# Reading a nanobody interface, change by change

Our target is a transglycosylase SLT domain-containing protein from Actinomycetes.

Target sequence: MVALSNVRFSKHNDDVRSTQDALIAAGFSIPQGATGVFDDQTRAAYAAWQRKLGFTDKQADGFPGCASLTKLGHQAGFEVACRHPGAIATDVVRFVKNTNVPKSEATAQGFAVTACEMTGAPPTWVTGVKNRANLLTLMFRESSFNANAVNTADVNAEGPVQVDGARFNCSRGYAQVTAETFAENHQEGTSEHIYDPVANISAAINYIWRRYGDISRVQQANPNRPPHPY

Starting nanobody, numbered sequentially along the chain rather than by an antibody scheme: QVQLVESGGGLVQPGGSLRLSCVASGFTLSDTTLNWFRQAPGKEREFVAGVIFTVDYTYYADSVKGRFTVSRDDAKNTVYLQMNSLKPEDTGVYYCKRFDPTTAEFLWGQGTQVTVSS

Here is the predicted structure of the unmutated complex.
């Protein structure tokens, strides 16, 4: 069993290694071999696999999806679990705000470090070293490092008013995730409270992997580009 | 010369207590975030507790809340993990871990073994 959620860019685990072994066996080049790290060489090999399956340039971006990984697994003799294992029902989401969380970069950084550990994201996602796209840039732009931020001005926000005074699907917390995004991308082992710093950032990390493939593709996280909703 | 050294592990009966120390050398704890992790044999490492030194903010995994407490001694450049009401599932190697914001890298200590067994 190979979990799609484990076969993400930058992850290091045995499911990545199984995927690399399958790509090599299918005739695609990974010069460093099956290292267990989903790196640029693995991404290039995966993009070649996607092109062999007939995916277009945008769909052959080297980031595994359920369809392409399942077909690779059929060829290599492993099954694929495509469902995100930490997802929760939307009615489980709780809207209680934090107490005494300072509005500071240092505080946000500490929680982002923990969220990276919970999700398996590398520490290079946390800060803007070498002007890379990073979570601190994202969180600053989304919430000004306010763990209790809520966006009530979003004209697309819908649903009944919650205990925090905002509609169900308003963007909330450090990374400004909606309740639906939070529930769908919820990280196993984290809080069901959408404002919880570790849970909020972890859900955003899982969403970034699923939606964009890597944080480098998120304009809102890129300090060298202007702000843009993600 | 930047390093973290853990100590204070040992064998303890269920319900017992231990206090782990993490001594930092070559950097000041007030400039960093320090987390405690543990790893049981054959399992992935898991988060236990963390401290954000700038604001003296501590936080804990649900599995240890109410049982474990992080404290620090700035004069000794040391973080402590007080572990009470220990359970067999708390068994593992405990690491302290620093995030370096200038390099975006982790610095791990060597770990200290905690064994909770009858």
């Amino acid at each position: 069993m190979v979990a799609l959620s484990n076969v993400r860019f930058s992850k290091h685990n045995d499911d990545v290694r199984s995927t690399q072994d399958a790509l090599i066996a299918a005739g695609f080049s990974i010069p460093q071999g099956a290292t267990g790290v989903f790196d640029d060489q693995t991404r290039a090999a995966y993009a070649a696999w996607q092109r062999k399956l007939g995916f277009t340039d945008k769909q052959a971006d080297g980031f595994p999806g359920c369809a392409s990984l399942t077909k690779l697994g059929h060829q290599a003799g492993f099954e694929v679990a495509c469902r995100h294992p930490g997802a929760i029902a939307t009615d489980v989401v709780r809207f209680v705000k934090n107490t005494n969380v300072p509005k500071s970069e240092a505080t946000a950084q500490g929680f982002a470090v923990t969220a990276c550990e919970m999700t398996g994201a590398p520490p290079t996602w946390v800060t803007g070293v070498k002007n890379r796209a990073n979570l601190l840039t994202l969180m600053f732009r989304e919430s000004s490092f306010n763990a209790n931020a809520v966006n009530t001005a979003d004209v697309n926000a819908e649903g009944p008013v919650q205990v925090d005074g905002a509609r169900f699907n308003c963007s909330r917390g450090y990374a400004q995730v909606t309740a639906e995004t939070f529930a769908e991308n919820h990280q196993e082992g984290t809080s069901e409270h959408i404002y919880d710093p570790v849970a909020n950032i972890s859900a955003a990390i899982n969403y970034i992997w699923r939606r964009y493939g890597d944080i480098s593709r998120v304009q809102q996280a890129n300090p060298n580009r202007p702000p843009h909703p993600y | 010369q930047v390093q973290l050294v853990e100590s204070g592990g040992g064998l303890v009966q269920p319900g017992g207590s231990l206090r782990l120390s993490c001594v930092a050398s070559g950097f000041t704890l007030s400039d960093t975030t320090l987390n405690w992790f543990r790893q049981a044999p054959g399992k992935e490492r898991e988060f236990v507790a963390g401290v954000i030194f700038t604001v003296d903010y501590t936080y804990y995994a649900d599995s240890v809340k109410g049982r474990f407490t992080v404290s620090r001694d700035d004069a000794k450049n040391t973080v402590y993990l007080q572990m009470n009401s220990l359970k067999p599932e708390d068994t593992g190697v405990y690491y302290c871990k620093r995030f370096d914001p200038t390099t975006a890298e982790f610095l791990w200590g060597q770990g200290t073994q905690v064994t909770v067994s009858s």

Every structure and outcome we discuss is a computed prediction, and none comes from an experiment.

## 1. Y57G, K97P and F99L

We begin with Y57G in the binder's CDR2 loop, plus K97P and F99L in CDR3, which together are predicted to weaken binding greatly. In the parent, our best design so far, Tyr57 lies against the target's Val101 and Phe111. The binder's Lys97 forms a salt bridge with target Glu117, and its Phe99 covers target Gln109, Val113 and Pro123.

The variant cannot be placed reliably, so we have no new contacts to inspect. Losing aromatic surface and constraining the backbone with proline could both hurt, but we cannot separate the effects. We keep the starting design.

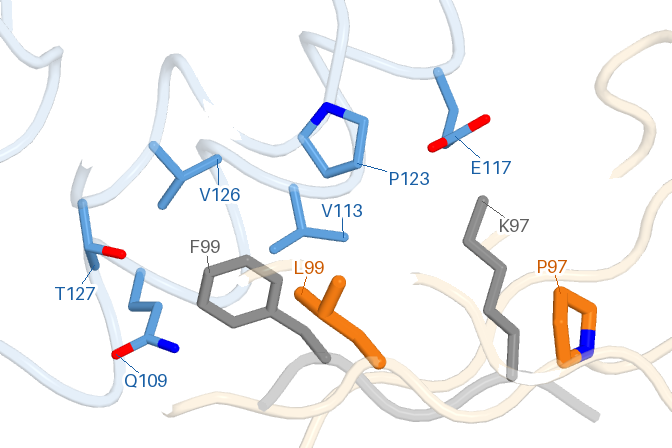
F99L and K97P near target Gln109, Val113, Glu117 and Pro123, with old side chains in gray, new ones in orange and target residues in blue. In every panel, a dashed line is a polar contact in that particular model; the description keeps to bonds found in a majority of the models.

## 2. Y57W

Next comes Y57W alone, which leaves predicted binding about the same. Tryptophan retains the tyrosine's contacts with target Val101 and Phe111 and also reaches Asn100 and Pro102 in the target's loop. There seems to be room for either ring, but touching more residues brings no evident benefit. Tyr57 stays.

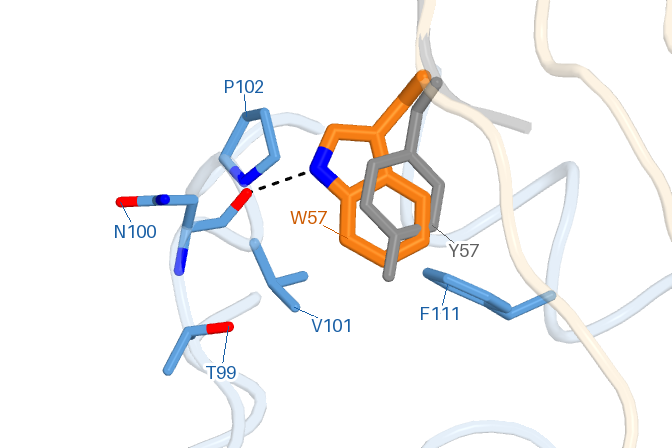
Y57W beside target Asn100, Val101, Pro102 and Phe111.

## 3. F106W

With F106W, in CDR3, we get a better predicted binder. Phenylalanine rests against the target's Val113, Glu117 and Pro123. Tryptophan keeps Val113 and Pro123 but trades Glu117 for Cys116. Its broader ring may cover this largely nonpolar patch more fully. This variant becomes the parent.

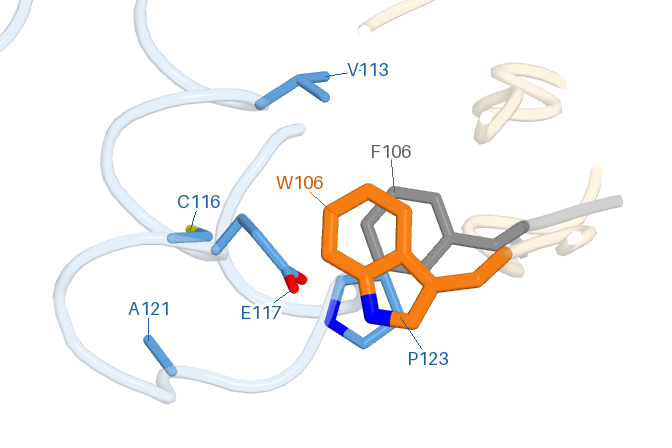
F106W with target Val113, Cys116, Glu117 and Pro123.

## 4. T33F

Now we move to CDR1, where T33F is predicted to strengthen binding. Threonine contacts the target's Gly110, and phenylalanine extends to Gln109 as well. Glycine has no side chain, so it leaves an open spot on the helix where a flat ring can plausibly settle.

Other contacts rearrange. The binder's Phe99 loses target Gln109 and Val126, and its Ala104 loses Thr124. Its Asp62 gains a hydrogen bond to target Ser191 but also approaches the like-charged Asp196. The balance is favorable, and we carry Phe33 forward.

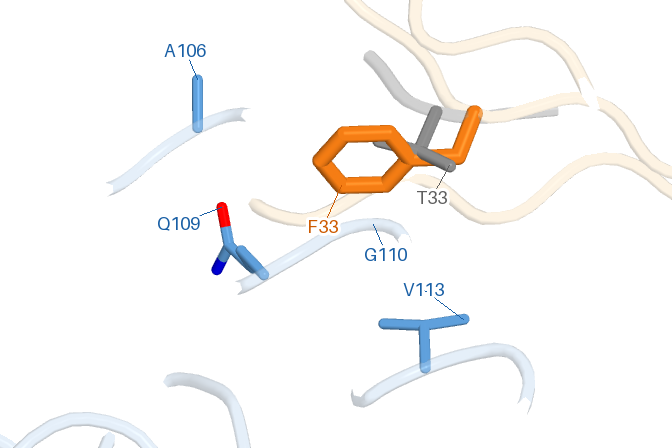
T33F next to target Gln109, Gly110 and Val113.

## 5. K97A, T103V and W106Y

K97A, T103V and W106Y, all in CDR3, are together predicted to boost binding. Ala97 gives up the lysine's salt bridge to target Glu117 and makes no lasting contact. Val103 grazes target Val129, where threonine had no stable partner. In this parent, Trp106 contacts target Val113 and Glu117; tyrosine keeps both, adds Pro123 and hydrogen-bonds to Glu117.

The binder also repositions. Its Phe33 gains target Val113, its Ile52 exchanges Thr107 for Phe111, and its Phe47 moves from Thr114 to Glu117, while its Asn35 loses a hydrogen bond to Thr114.

Notice that Glu117 still has a polar partner, which may compensate for the missing lysine. No single change can take the credit, and all three enter the new parent.

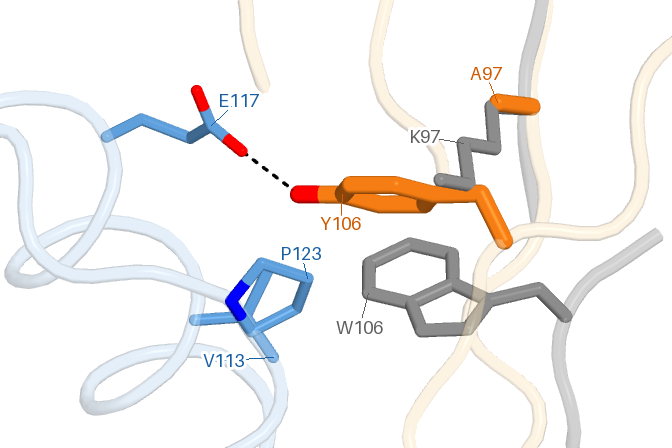
W106Y and K97A near target Val113, Glu117 and Pro123, with the old binder laid onto the new pose.

## 6. F33S, T54Q and V103A

Combining F33S, T54Q and V103A, one in each CDR, gives a much poorer predicted binder. Phe33 spans the target's Gln109, Gly110 and Val113, whereas serine only brushes Gly110. Gln54 loses the threonine's hydrogen bond to target Thr107, leaving faint contact there and at Ala106. Ala103, like valine, just reaches target Val129.

Thinner coverage of the helix and the missing hydrogen bond are plausible causes, though neither is isolated. The parent stands.

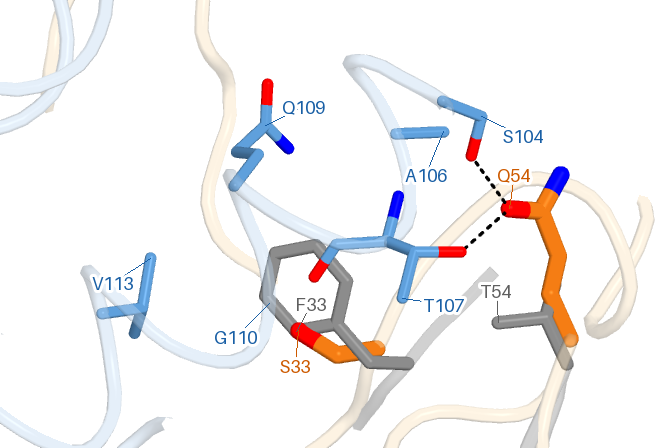
F33S and T54Q facing target Ala106, Thr107, Gln109, Gly110 and Val113.

## 7. I52L, T54V and V103S

Here I52L and T54V in CDR2 join V103S in CDR3, and the set is predicted to diminish binding. Leu52 meets the same target residues as isoleucine, Gly110 and Phe111. Ser103 skims target Val129, as valine does, and also Arg132.

Valine resembles threonine in shape but lacks its hydroxyl, so position 54 loses the hydrogen bond to target Thr107. That may contribute, although the other changes could matter too. We retain none of them.

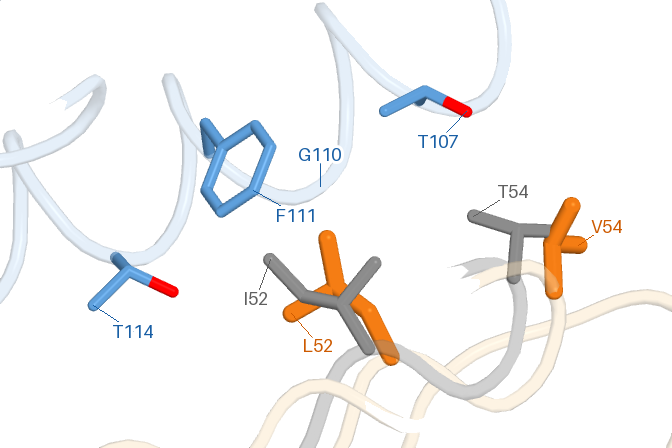
I52L and T54V alongside target Thr107, Gly110, Phe111 and Thr114.

## 8. P101L

P101L, in CDR3, is predicted to weaken binding. Both residues contact the target's Gln109, but the backbone hydrogen bond to target Thr127 disappears with leucine. The binder's nearby Phe99 also loses Gln109, Val126 and Thr127. Proline restricts the backbone, so we can infer that it helps hold the loop in a shape that serves its neighbor. We keep Pro101.

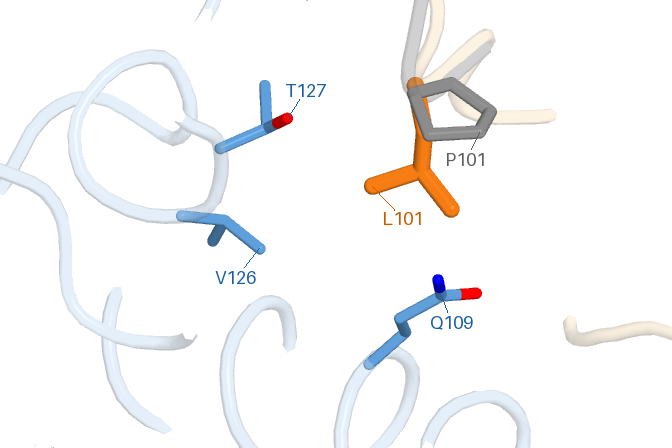
P101L near target Gln109, Val126 and Thr127.

## 9. A104Y

Further along CDR3, A104Y is predicted to diminish binding sharply. Alanine sits against the target's Thr124; tyrosine keeps that contact and adds Thr127, including a hydrogen bond.

But look at the rest of the interface. The binder moves, its Phe33 and Phe99 both lose target Gln109, and Phe99 also loses Val126. Accommodating the bulky ring probably costs more than the local gain is worth. Ala104 remains.

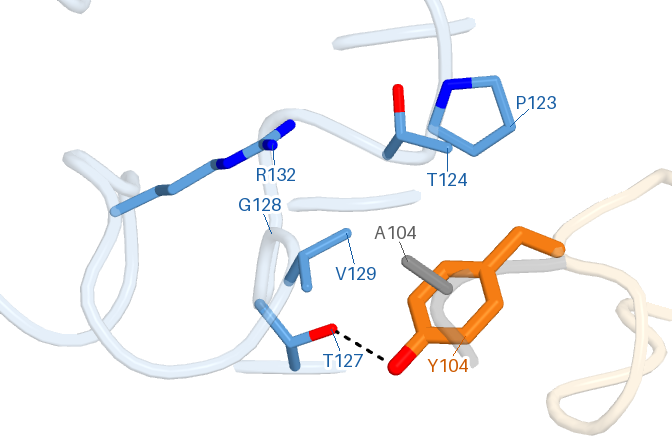
A104Y with target Pro123, Thr124, Thr127 and Val129.

## 10. F99T

F99T makes a far poorer predicted binder. In the parent, this CDR3 phenylalanine stretches across the target's Gln109, Val113, Pro123, Val126 and Thr127. With threonine, no dependable binding arrangement emerges. A short, polar side chain presumably cannot fill that space, and because this is a lone change, it points to Phe99 as an anchor. The parent is unchanged.

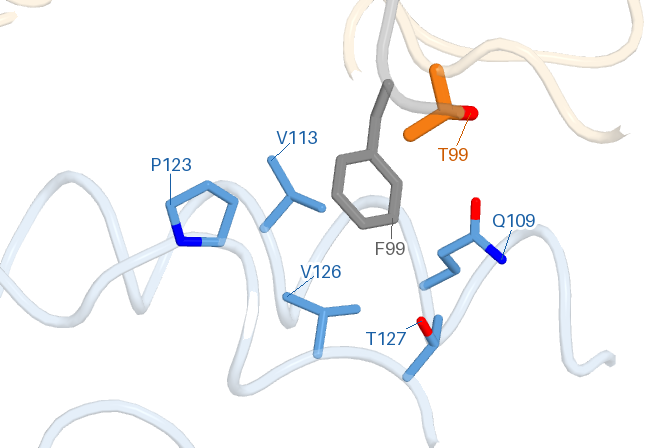
F99T near target Gln109, Val113, Pro123, Val126 and Thr127, with the variant laid onto the parent's pose.

## 11. T102S

Predicted binding is essentially unaffected by T102S. At this CDR3 position, threonine and serine each make only glancing contact with the target's Val129, so the extra methyl group appears to do little. We stay with Thr102.

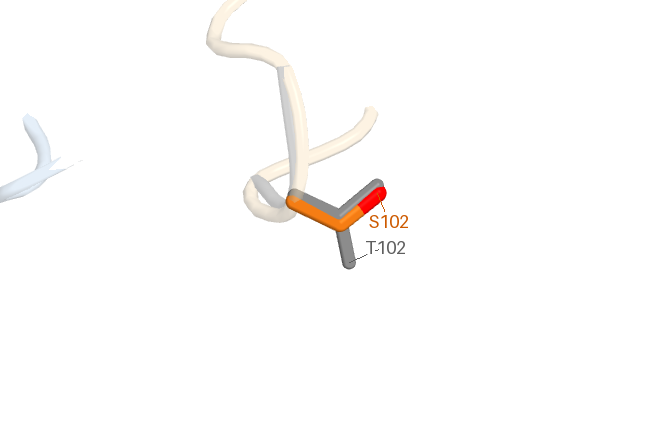
T102S, with no target residue close enough to be drawn.

## 12. V55I

Back in CDR2, V55I is predicted to weaken binding substantially. Valine nestles among the target's Val101, Pro102 and Phe111. Isoleucine, although larger, loses Val101, and the binder's neighboring Thr54 loses its hydrogen bond to target Thr107. A new contact between binder Phe47 and target Met118 does not make up the difference.

Perhaps the extra carbon nudges the loop out of a snug fit, though the contacts hardly explain so large a drop. Val55 stays.

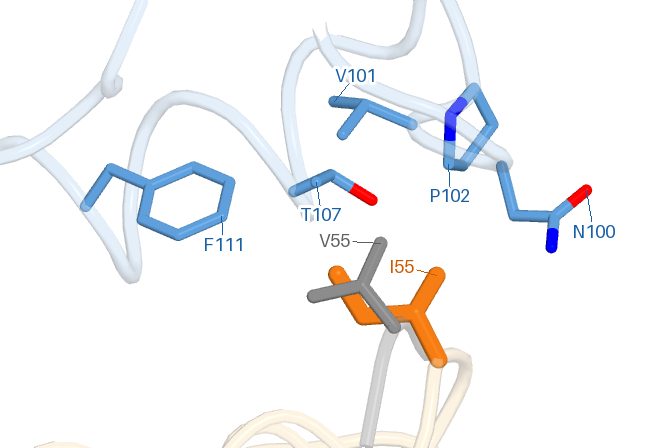
V55I beside target Val101, Pro102, Thr107 and Phe111.

## 13. Y106K

Y106K yields a comparable predicted binder. Lysine replaces the tyrosine's hydrogen bond to target Glu117 with a salt bridge, keeps Pro123 and loses Val113.

The binder settles differently. Its Arg45 also pairs with Glu117, its Phe47 returns from Glu117 to Thr114, and its Asn35 regains the hydrogen bond to Thr114. Meanwhile, its Ile52 loses target Phe111 and its Thr54 loses the bond to Thr107. These gains and losses seem to cancel, so we keep Tyr106.

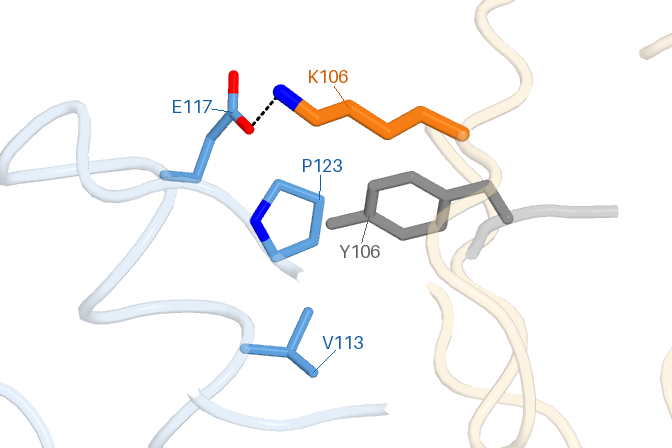
Y106K with target Val113, Glu117 and Pro123.

## 14. F33T, V103T and A104G

Taken together, F33T, V103T and A104G leave predicted binding roughly level. Thr33 loses the target's Gln109 and only lightly meets Gly110 and Val113. Thr103 keeps the slight contact with target Val129 and adds one with Arg132. Gly104 exchanges alanine's packing against target Thr124 for a hydrogen bond between the two backbones.

That bond might offset the lost ring, but we cannot tell from a combined change. We do learn that Phe33 is dispensable in this setting. The parent is retained.

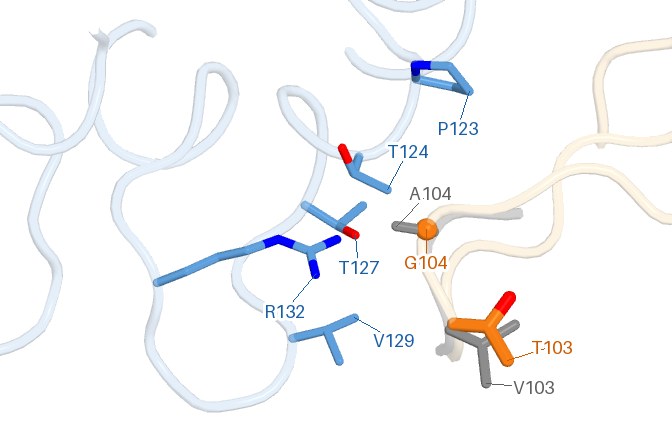
A104G and V103T near target Thr124, Thr127, Val129 and Arg132.

## What this target asks of a binder

Our best design is variant 5, a far better predicted binder than the start, with a confidently modelled interface. It carries T33F, K97A, T103V and F106Y.

Final sequence: QVQLVESGGGLVQPGGSLRLSCVASGFTLSDTFLNWFRQAPGKEREFVAGVIFTVDYTYYADSVKGRFTVSRDDAKNTVYLQMNSLKPEDTGVYYCARFDPTVAEYLWGQGTQVTVSS

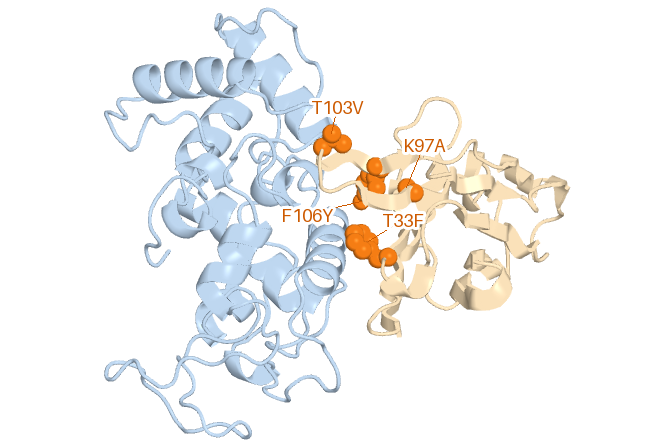
The final complex, with the target in pale blue, the binder in pale orange and side chains that differ from the start as orange spheres.

The predictions favor broad coverage of the target's helix from Thr107 to Glu117 and the adjoining patch around Pro123. In the binder's CDR3, they favor an aromatic anchor at 99, proline at 101 and a small residue at 104. Tyrosine at 106 offers both packing and a polar partner for target Glu117, although lysine does about as well, and the salt bridge from 97 is not required. Phenylalanine at 33 helps over target Gly110, but is not the only solution.

Around target Phe111, the favored arrangement has the binder's Ile52, a compact Val55 and an aromatic residue at 57, with Thr54 bonding to target Thr107, a bond that can be traded for others. The binder's framework adds Phe37 and Phe47 against target Glu117, while its Tyr59 meets Thr114. Positions 102 and 103 remain peripheral.

Finally, the predictions argue against replacing the ring at 99 with a short polar group, swapping out the proline at 101, or adding bulk at 55 or 104. A new contact appears worthwhile only when it outweighs what it disturbs elsewhere.